# Fitting a nanobody to a bacterial ABM domain

The surface covered by this nanobody was a largely helical, hydrophobic patch on a bacterial ABM domain-containing protein, with a few polar side chains and an adjoining loop. All structures and binding effects here were model predictions, and experiments might show something different.

Target sequence: MKDQEITVVYKWTAKAEKGNELKAIYEQVEKQMKENEPGALRVDCFFNESTGVLLVLDLFKDSDALGFHLGTTAAGHFPELLQIAQPGPFLFCGEVPEQLQQAAIGMGLDATFAPKAFGFERSIV

Starting nanobody: QLQLVESGGGLVQAGGSMRLSCAASRNVENYVVGWHRQAPGKQRELVAKIFVKYPYYADSVKGRFTISRDNTKNTVYLQMNSLKVEDTAVYYCAALMMALGAEYWGQGTQVTVSS

Structure prediction before any mutation:
Amino acid sequence: MKDQEITVVYKWTAKAEKGNELKAIYEQVEKQMKENEPGALRVDCFFNESTGVLLVLDLFKDSDALGFHLGTTAAGHFPELLQIAQPGPFLFCGEVPEQLQQAAIGMGLDATFAPKAFGFERSIV
Amino acid sequence: QLQLVESGGGLVQAGGSMRLSCAASRNVENYVVGWHRQAPGKQRELVAKIFVKYPYYADSVKGRFTISRDNTKNTVYLQMNSLKVEDTAVYYCAALMMALGAEYWGQGTQVTVSS
């Protein structure tokens, strides 16, 4: 059921000359998500060399998958990322329970939350 | 500053159970709180951690240990069942405030499992 899915779109902006390190850390984040988080359904990372901006799209099966990610892979890498990049904003799309919204805000994320209003998905196979 | 105080350690026979408590000096709902252990001559290793209601366990303790929290008491618990001699270690409570990169540690409590 796709009505429980949560999309998070966010960025990290590398500090001066830290773009390669940011990409390298996020390769490890992606690897850990792929190996350890079956509820992480899609992870796309996009990097702009001229601005040092890493844009990330995460698709989670549900809010439990999001909470697990925040408490495991994300928590494990956030301290090293903060040394070399500025986080945010974080755009949480879908039904995020209030307790998890408060936790994201409380851990200091520049977070915005919006439930799904409408949309469609096209199947081309 | 966040302060963490562990309690509940001691001596227990193999196969027994023990519950550790980590009392925090303030609300830790938005922290990742967990337990690490260090056996003599070994590196400190993660045992379990909890964020909100989402626990994580090291493979060596899955099915035997349970982490839980009581936010009304600012306390995190580690229930340890089916204890083995290799679980003997000093157990430390730790809390991480992710966006600040701040990590806080307790002083540790000894757990000794005798055969």

Residues were numbered sequentially along each chain, not by an antibody scheme. Initially, the binder's CDR1 touched target Ala75 and Gly106, CDR2 covered target residues from Asp64 to Thr72 and from Gln99 to Met107, and CDR3 lay around target Phe78 and Met107. Each candidate was built from and compared with the best design so far, called the template.

## 1. Val32Pro/Met98Ile

The change was Val32Pro/Met98Ile, and the predicted hold on the target became looser. Binder Pro32 still touched target Ala75. Binder Ile98 kept methionine's contacts with target Phe78 and Met107 but lost Ala74 and Ala75, while packing by binder Lys49, Tyr54 and Met97 also diminished. Isoleucine's shorter reach or proline's constrained backbone could have been responsible.

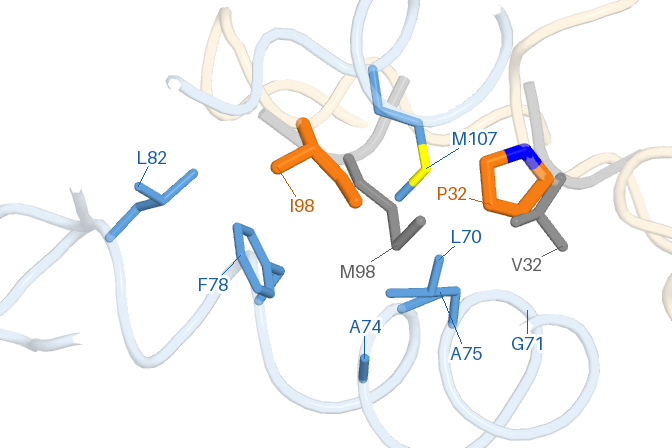
Met98Ile and Val32Pro near target Ala74, Ala75, Phe78 and Met107, with old side chains gray, new ones orange and target residues blue. Throughout, dashed lines are the polar contacts of just the one model drawn; the discussion ignores those that don't recur across predictions.

## 2. Asn30Ser/Ala99Gly

When the binder carried Asn30Ser/Ala99Gly, its predicted affinity rose. Binder Asn30 had touched only target Gly106, whereas serine also reached Ala103 and Met107. Binder Gly99 gave up packing against target Gly108 but kept the backbone hydrogen bond to Met107, and binder Met98 gained target Leu70. The smaller residues may have let the loops settle closer. Both entered the template.

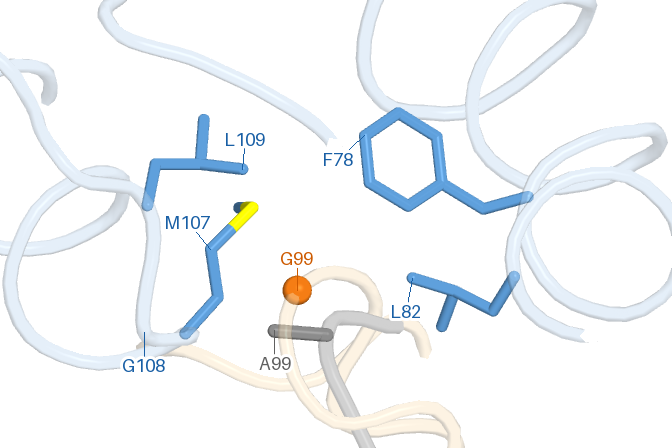
Ala99Gly beside target Met107, Gly108 and Leu109.

## 3. Phe51Tyr/Met97Val

The computed effect of Phe51Tyr/Met97Val was unfavorable for binding. Binder Tyr51 met the same target residues as phenylalanine (Leu70, Gly71, Leu100, Ala103 and Met107), and binder Val97 still touched target Met107. In CDR1, however, Ser30 lost target Met107 and Val32 lost target Ala75. A hydroxyl in such nonpolar surroundings may have been costly, although valine could also have contributed.

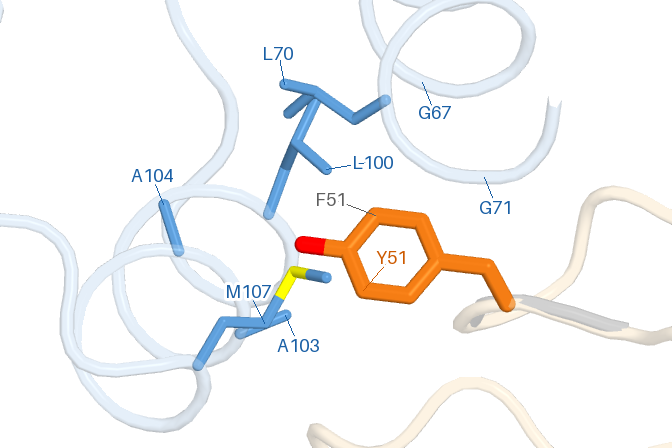
Phe51Tyr among target Leu70, Gly71, Leu100, Ala103 and Met107.

## 4. Ser30Ala/Val52Leu

Ser30Ala/Val52Leu against the template was a tie in predicted binding. Binder Leu52 reached beyond target Gln99 to Leu100 and Ala103, while binder Ala30 kept only target Gly106. Binder Lys53 regained a salt bridge to target Asp64, but the Lys49 hydrogen bond to target Gly71 and the Met98 contact with target Leu70 disappeared. Gains and losses may have cancelled, and the template stayed unchanged.

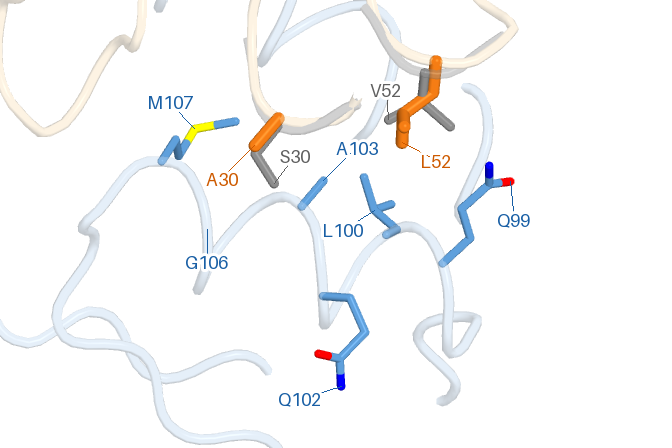
Ser30Ala and Val52Leu near target Gln99, Leu100, Ala103 and Gly106.

## 5. Lys49Asn/Tyr54His

Next to the template, the Lys49Asn/Tyr54His candidate was predicted to bind far worse. Binder Lys49 had donated hydrogen bonds to the backbone of target Gly71 and Thr72, whereas the shorter asparagine only grazed Gly71. Binder His54 stayed against target Asp64, Gly67 and Phe68 but lacked tyrosine's hydrogen bond to Asp64. These polar losses probably outweighed a restored salt bridge from binder Lys53.

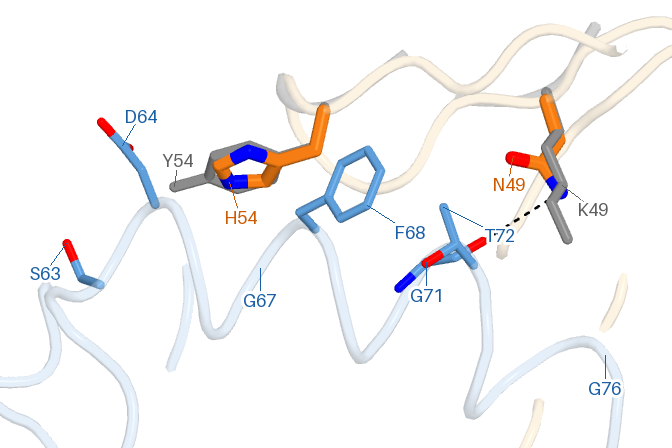
Tyr54His and Lys49Asn opposite target Asp64, Phe68, Gly71 and Thr72.

## 6. Phe51Tyr/Met98Trp

The change was Phe51Tyr/Met98Trp, and the modelled grip was far looser. No reliable placement of the binder emerged, so its new contacts could not be read. Binder Tyr51 had allowed a defined complex in candidate 3, which cast suspicion on tryptophan. Its rigid rings may not have fitted where binder Met98 had lain among target Leu70, Ala74, Ala75, Phe78 and Met107.

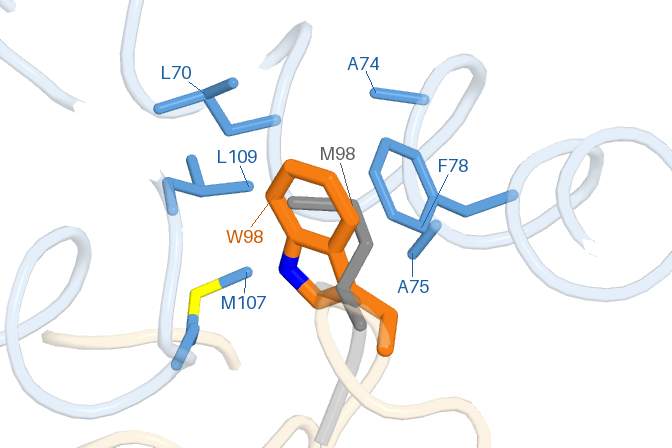
Met98Trp among target Leu70, Ala74, Ala75, Phe78 and Met107.

## 7. Tyr54Gln/Met97Leu

With Tyr54Gln/Met97Leu in the binder, the expected affinity increased. Binder Gln54 preserved tyrosine's hydrogen bond to target Asp64 and its packing partners, while binder Leu97 took over methionine's contact with target Met107. The new feature was a backbone hydrogen bond between binder Leu100 and target Met107, suggesting a better seated CDR3. Both changes were carried forward.

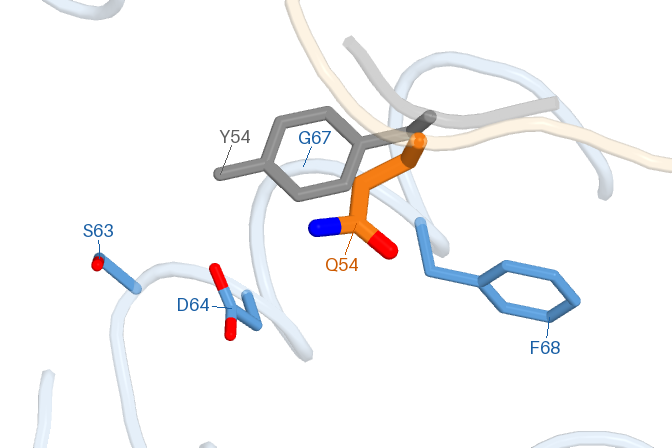
Tyr54Gln beside target Asp64, Gly67 and Phe68.

## 8. Ser30Thr/Gly99Tyr

Ser30Thr/Gly99Tyr was strongly unfavorable for predicted binding. Binder Tyr99 rested against target Met107 and Gly108, but both CDR3 backbone hydrogen bonds to Met107 vanished. Binder residues 30 and 97 also lost contact with that methionine, and binder Phe51 lost target Leu100. The bulky ring may have pushed the backbones apart, though its effect was not separated from threonine's.

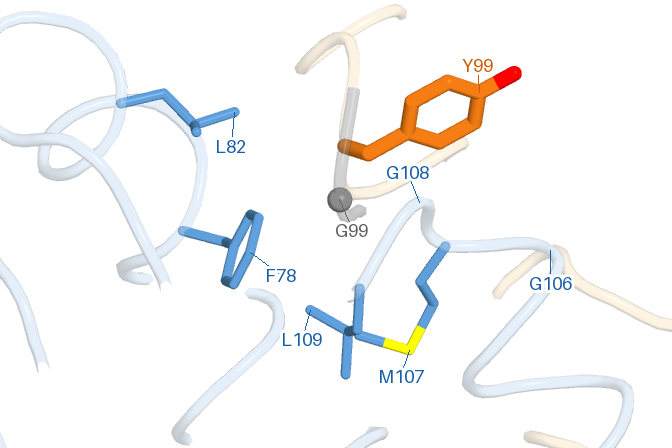
Gly99Tyr near target Phe78, Leu82, Met107 and Gly108.

## 9. Val52His/Gly101Met

In predicted binding, Val52His/Gly101Met against the template left a large advantage to the template. Binder Val52 had leaned on target Gln99, and binder Gly101 had just brushed target Leu82. The candidate's position on the target was too uncertain for contacts to explain the result. Both replacements added bulk, so crowding at either site was possible.

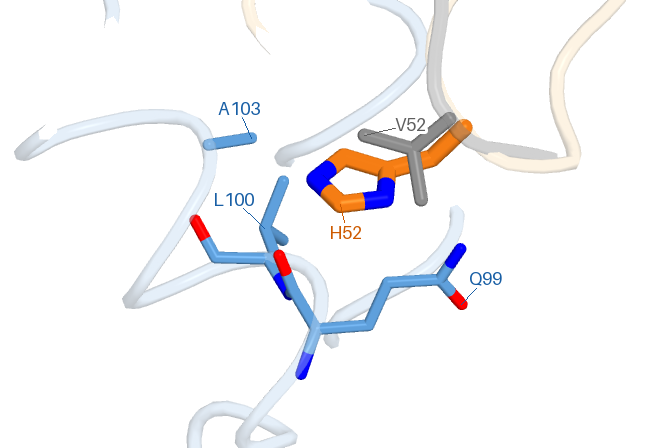
Val52His, overlaid on the template's pose, near target Gln99, Leu100 and Ala103.

## 10. Gln54Tyr

Compared with the template, the Gln54Tyr candidate was expected to bind about equally well. Binder Tyr54 kept the hydrogen bond to target Asp64 but lost contact with Phe68, while binder Leu100 gained target Gly108. Because this reversal undid half of candidate 7 at no clear cost, Met97Leu was the likely source of that earlier gain. The template kept Gln54.

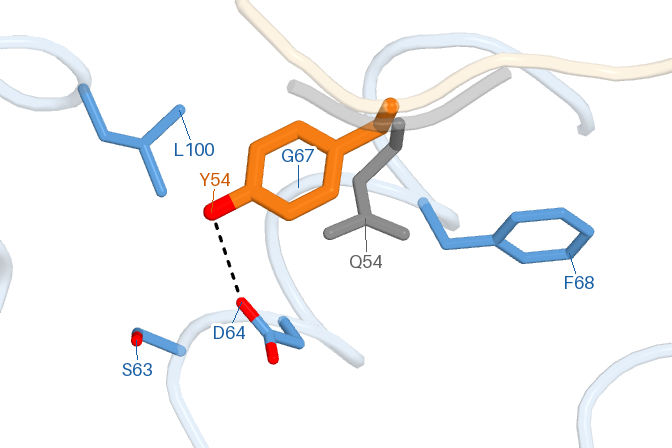
Gln54Tyr near target Asp64, Gly67 and Phe68.

## 11. Gln54Asp

The change was Gln54Asp, and the computed hold became much looser. Binder Gln54 had hydrogen-bonded to target Asp64, but with aspartate no trustworthy complex was obtained. Unlike glutamine or tyrosine, a charged aspartate side chain cannot donate that bond, and it would bring two negative charges together. That mismatch was a plausible cause.

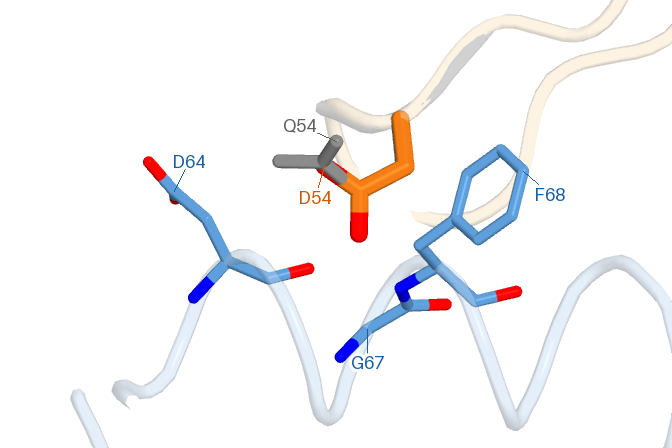
Gln54Asp, overlaid on the template's pose, beside target Asp64, Gly67 and Phe68.

## 12. Val32Leu/Leu97Met

When the binder carried Val32Leu/Leu97Met, its predicted affinity fell sharply. Binder Val32 had only skimmed target Gly71 and Ala75, and binder Leu97 had touched target Met107. The candidate could not be placed with any certainty. Since Met97 had been accommodated in earlier templates, the larger Leu32 was the likelier cause, perhaps through disturbance of the binder's own loops.

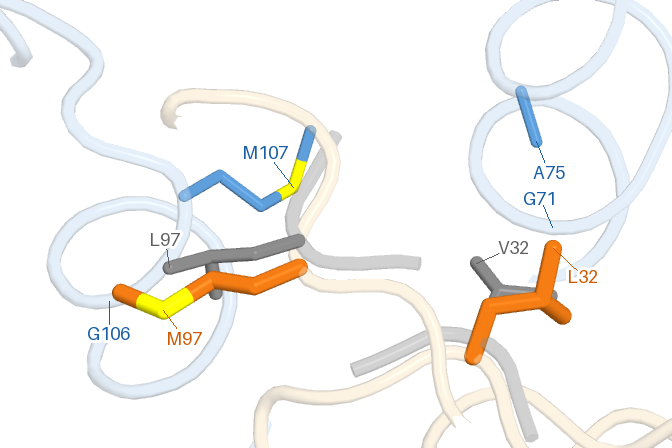
Val32Leu and Leu97Met near target Gly71, Ala75, Gly106 and Met107.

## 13. Leu100Arg

The modelled effect of Leu100Arg was favorable for binding. Binder Arg100 made the same backbone hydrogen bond to target Met107 as leucine had, with no new salt bridge, so the contacts did not explain the gain. A charged side chain may simply have suited a position open to water. Arg100 joined the template.

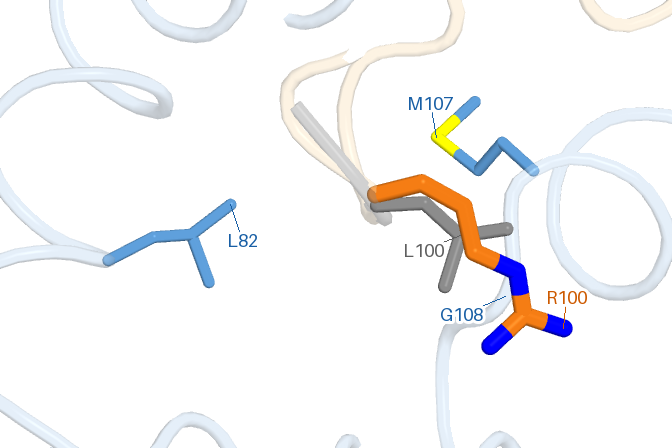
Leu100Arg near target Leu82, Met107 and Gly108.

## 14. Leu97Gln/Met98Gly

Between Leu97Gln/Met98Gly and the template, predicted binding favored the template by a wide margin. Binder Gln97 traded packing against target Met107 for a hydrogen bond to the Gly106 backbone. Binder Gly98 lost methionine's broad nonpolar contact and scarcely reached target Phe78, Pro79 and Leu82. Binder Ser30, Lys49 and Phe51 also lost interactions. The new polar bond apparently could not replace so much hydrophobic packing.

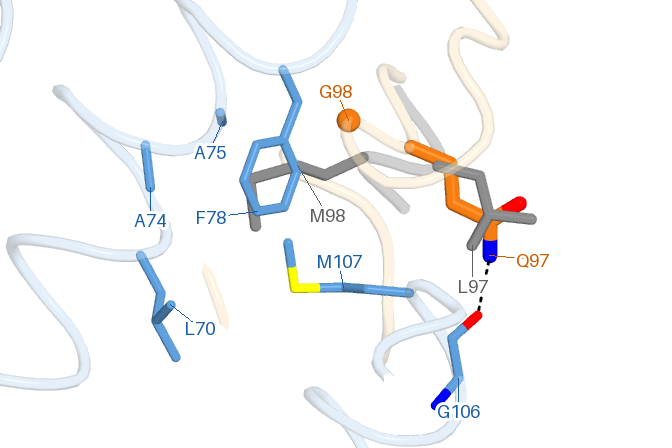
Met98Gly and Leu97Gln near target Leu70, Phe78, Gly106 and Met107.

## 15. Ser30Ala/Met98Val

Beside the template, the Ser30Ala/Met98Val candidate was modelled as binding far worse. Binder Val98 retained target Ala75, Phe78 and Met107 but fell short of Leu70 and Ala74, while binder Ala30 lost target Met107. Ala30 had been part of a neutral pair in candidate 4, so the shortened side chain at position 98 was the stronger suspect.

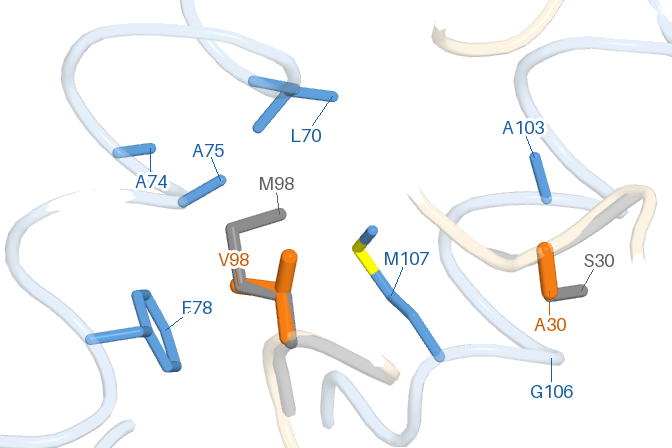
Met98Val and Ser30Ala near target Leu70, Ala74, Phe78, Ala103 and Met107.

## 16. Ser30Asp/Leu97Val

The change was Ser30Asp/Leu97Val, and the predicted hold loosened greatly. Binder Asp30 kept target Ala103 and Gly106 but lost Met107. Binder Val97 made only glancing contact with target Gly106 and Met107, and binder Arg100 lost its backbone hydrogen bond. A charge against a nonpolar surface, a shorter side chain at 97, or both may have unseated this region.

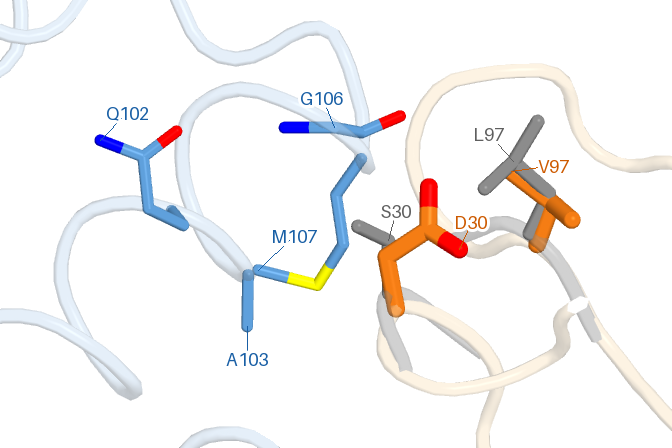
Ser30Asp and Leu97Val near target Gln102, Ala103, Gly106 and Met107.

## The resulting design and the target's preferences

Candidate 13 was the best overall. It carried Asn30Ser/Tyr54Gln/Met97Leu/Ala99Gly/Leu100Arg and was predicted to bind far better than the starting nanobody, through a confidently modelled interface.

Final sequence: QLQLVESGGGLVQAGGSMRLSCAASRNVESYVVGWHRQAPGKQRELVAKIFVKQPYYADSVKGRFTISRDNTKNTVYLQMNSLKVEDTAVYYCAALLMGRGAEYWGQGTQVTVSS

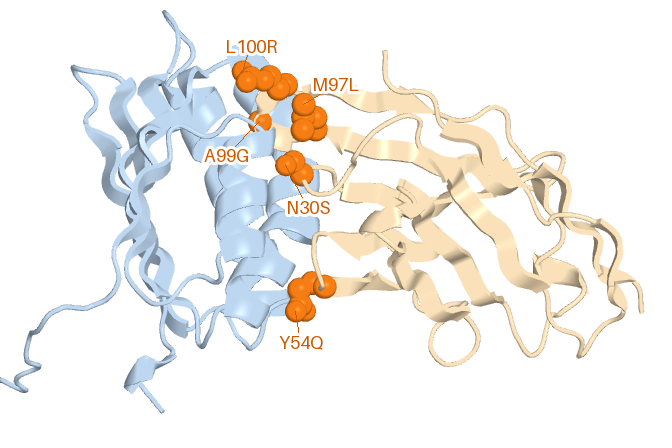
The whole final complex, with the target pale blue, the binder pale orange and side chains that differ from the start as orange spheres.

The predictions favored a binder that surrounded target Met107 with a small Ser30 and hydrophobic Phe51, Leu97 and Met98. The long, flexible Met98 also reached target Leu70, Ala74, Ala75 and Phe78, and every candidate replacing it fared worse, although each carried a second change. Backbone hydrogen bonds from binder positions 99 and 100 completed this center, with glycine and arginine there in the best design.

Elsewhere, the predictions favored a long hydrogen-bond donor, binder Lys49, for the target Gly71 backbone, and glutamine or tyrosine at binder position 54 for target Asp64. Binder Val52, Tyr56 and Leu96 supplied further packing. The clearest thing to avoid was aspartate at binder position 54. Paired changes also argued, less directly, against a charge at 30, proline or leucine at 32, a hydroxyl at 51, short or polar side chains at 97, shortening at 98, and large rings at 98 or 99.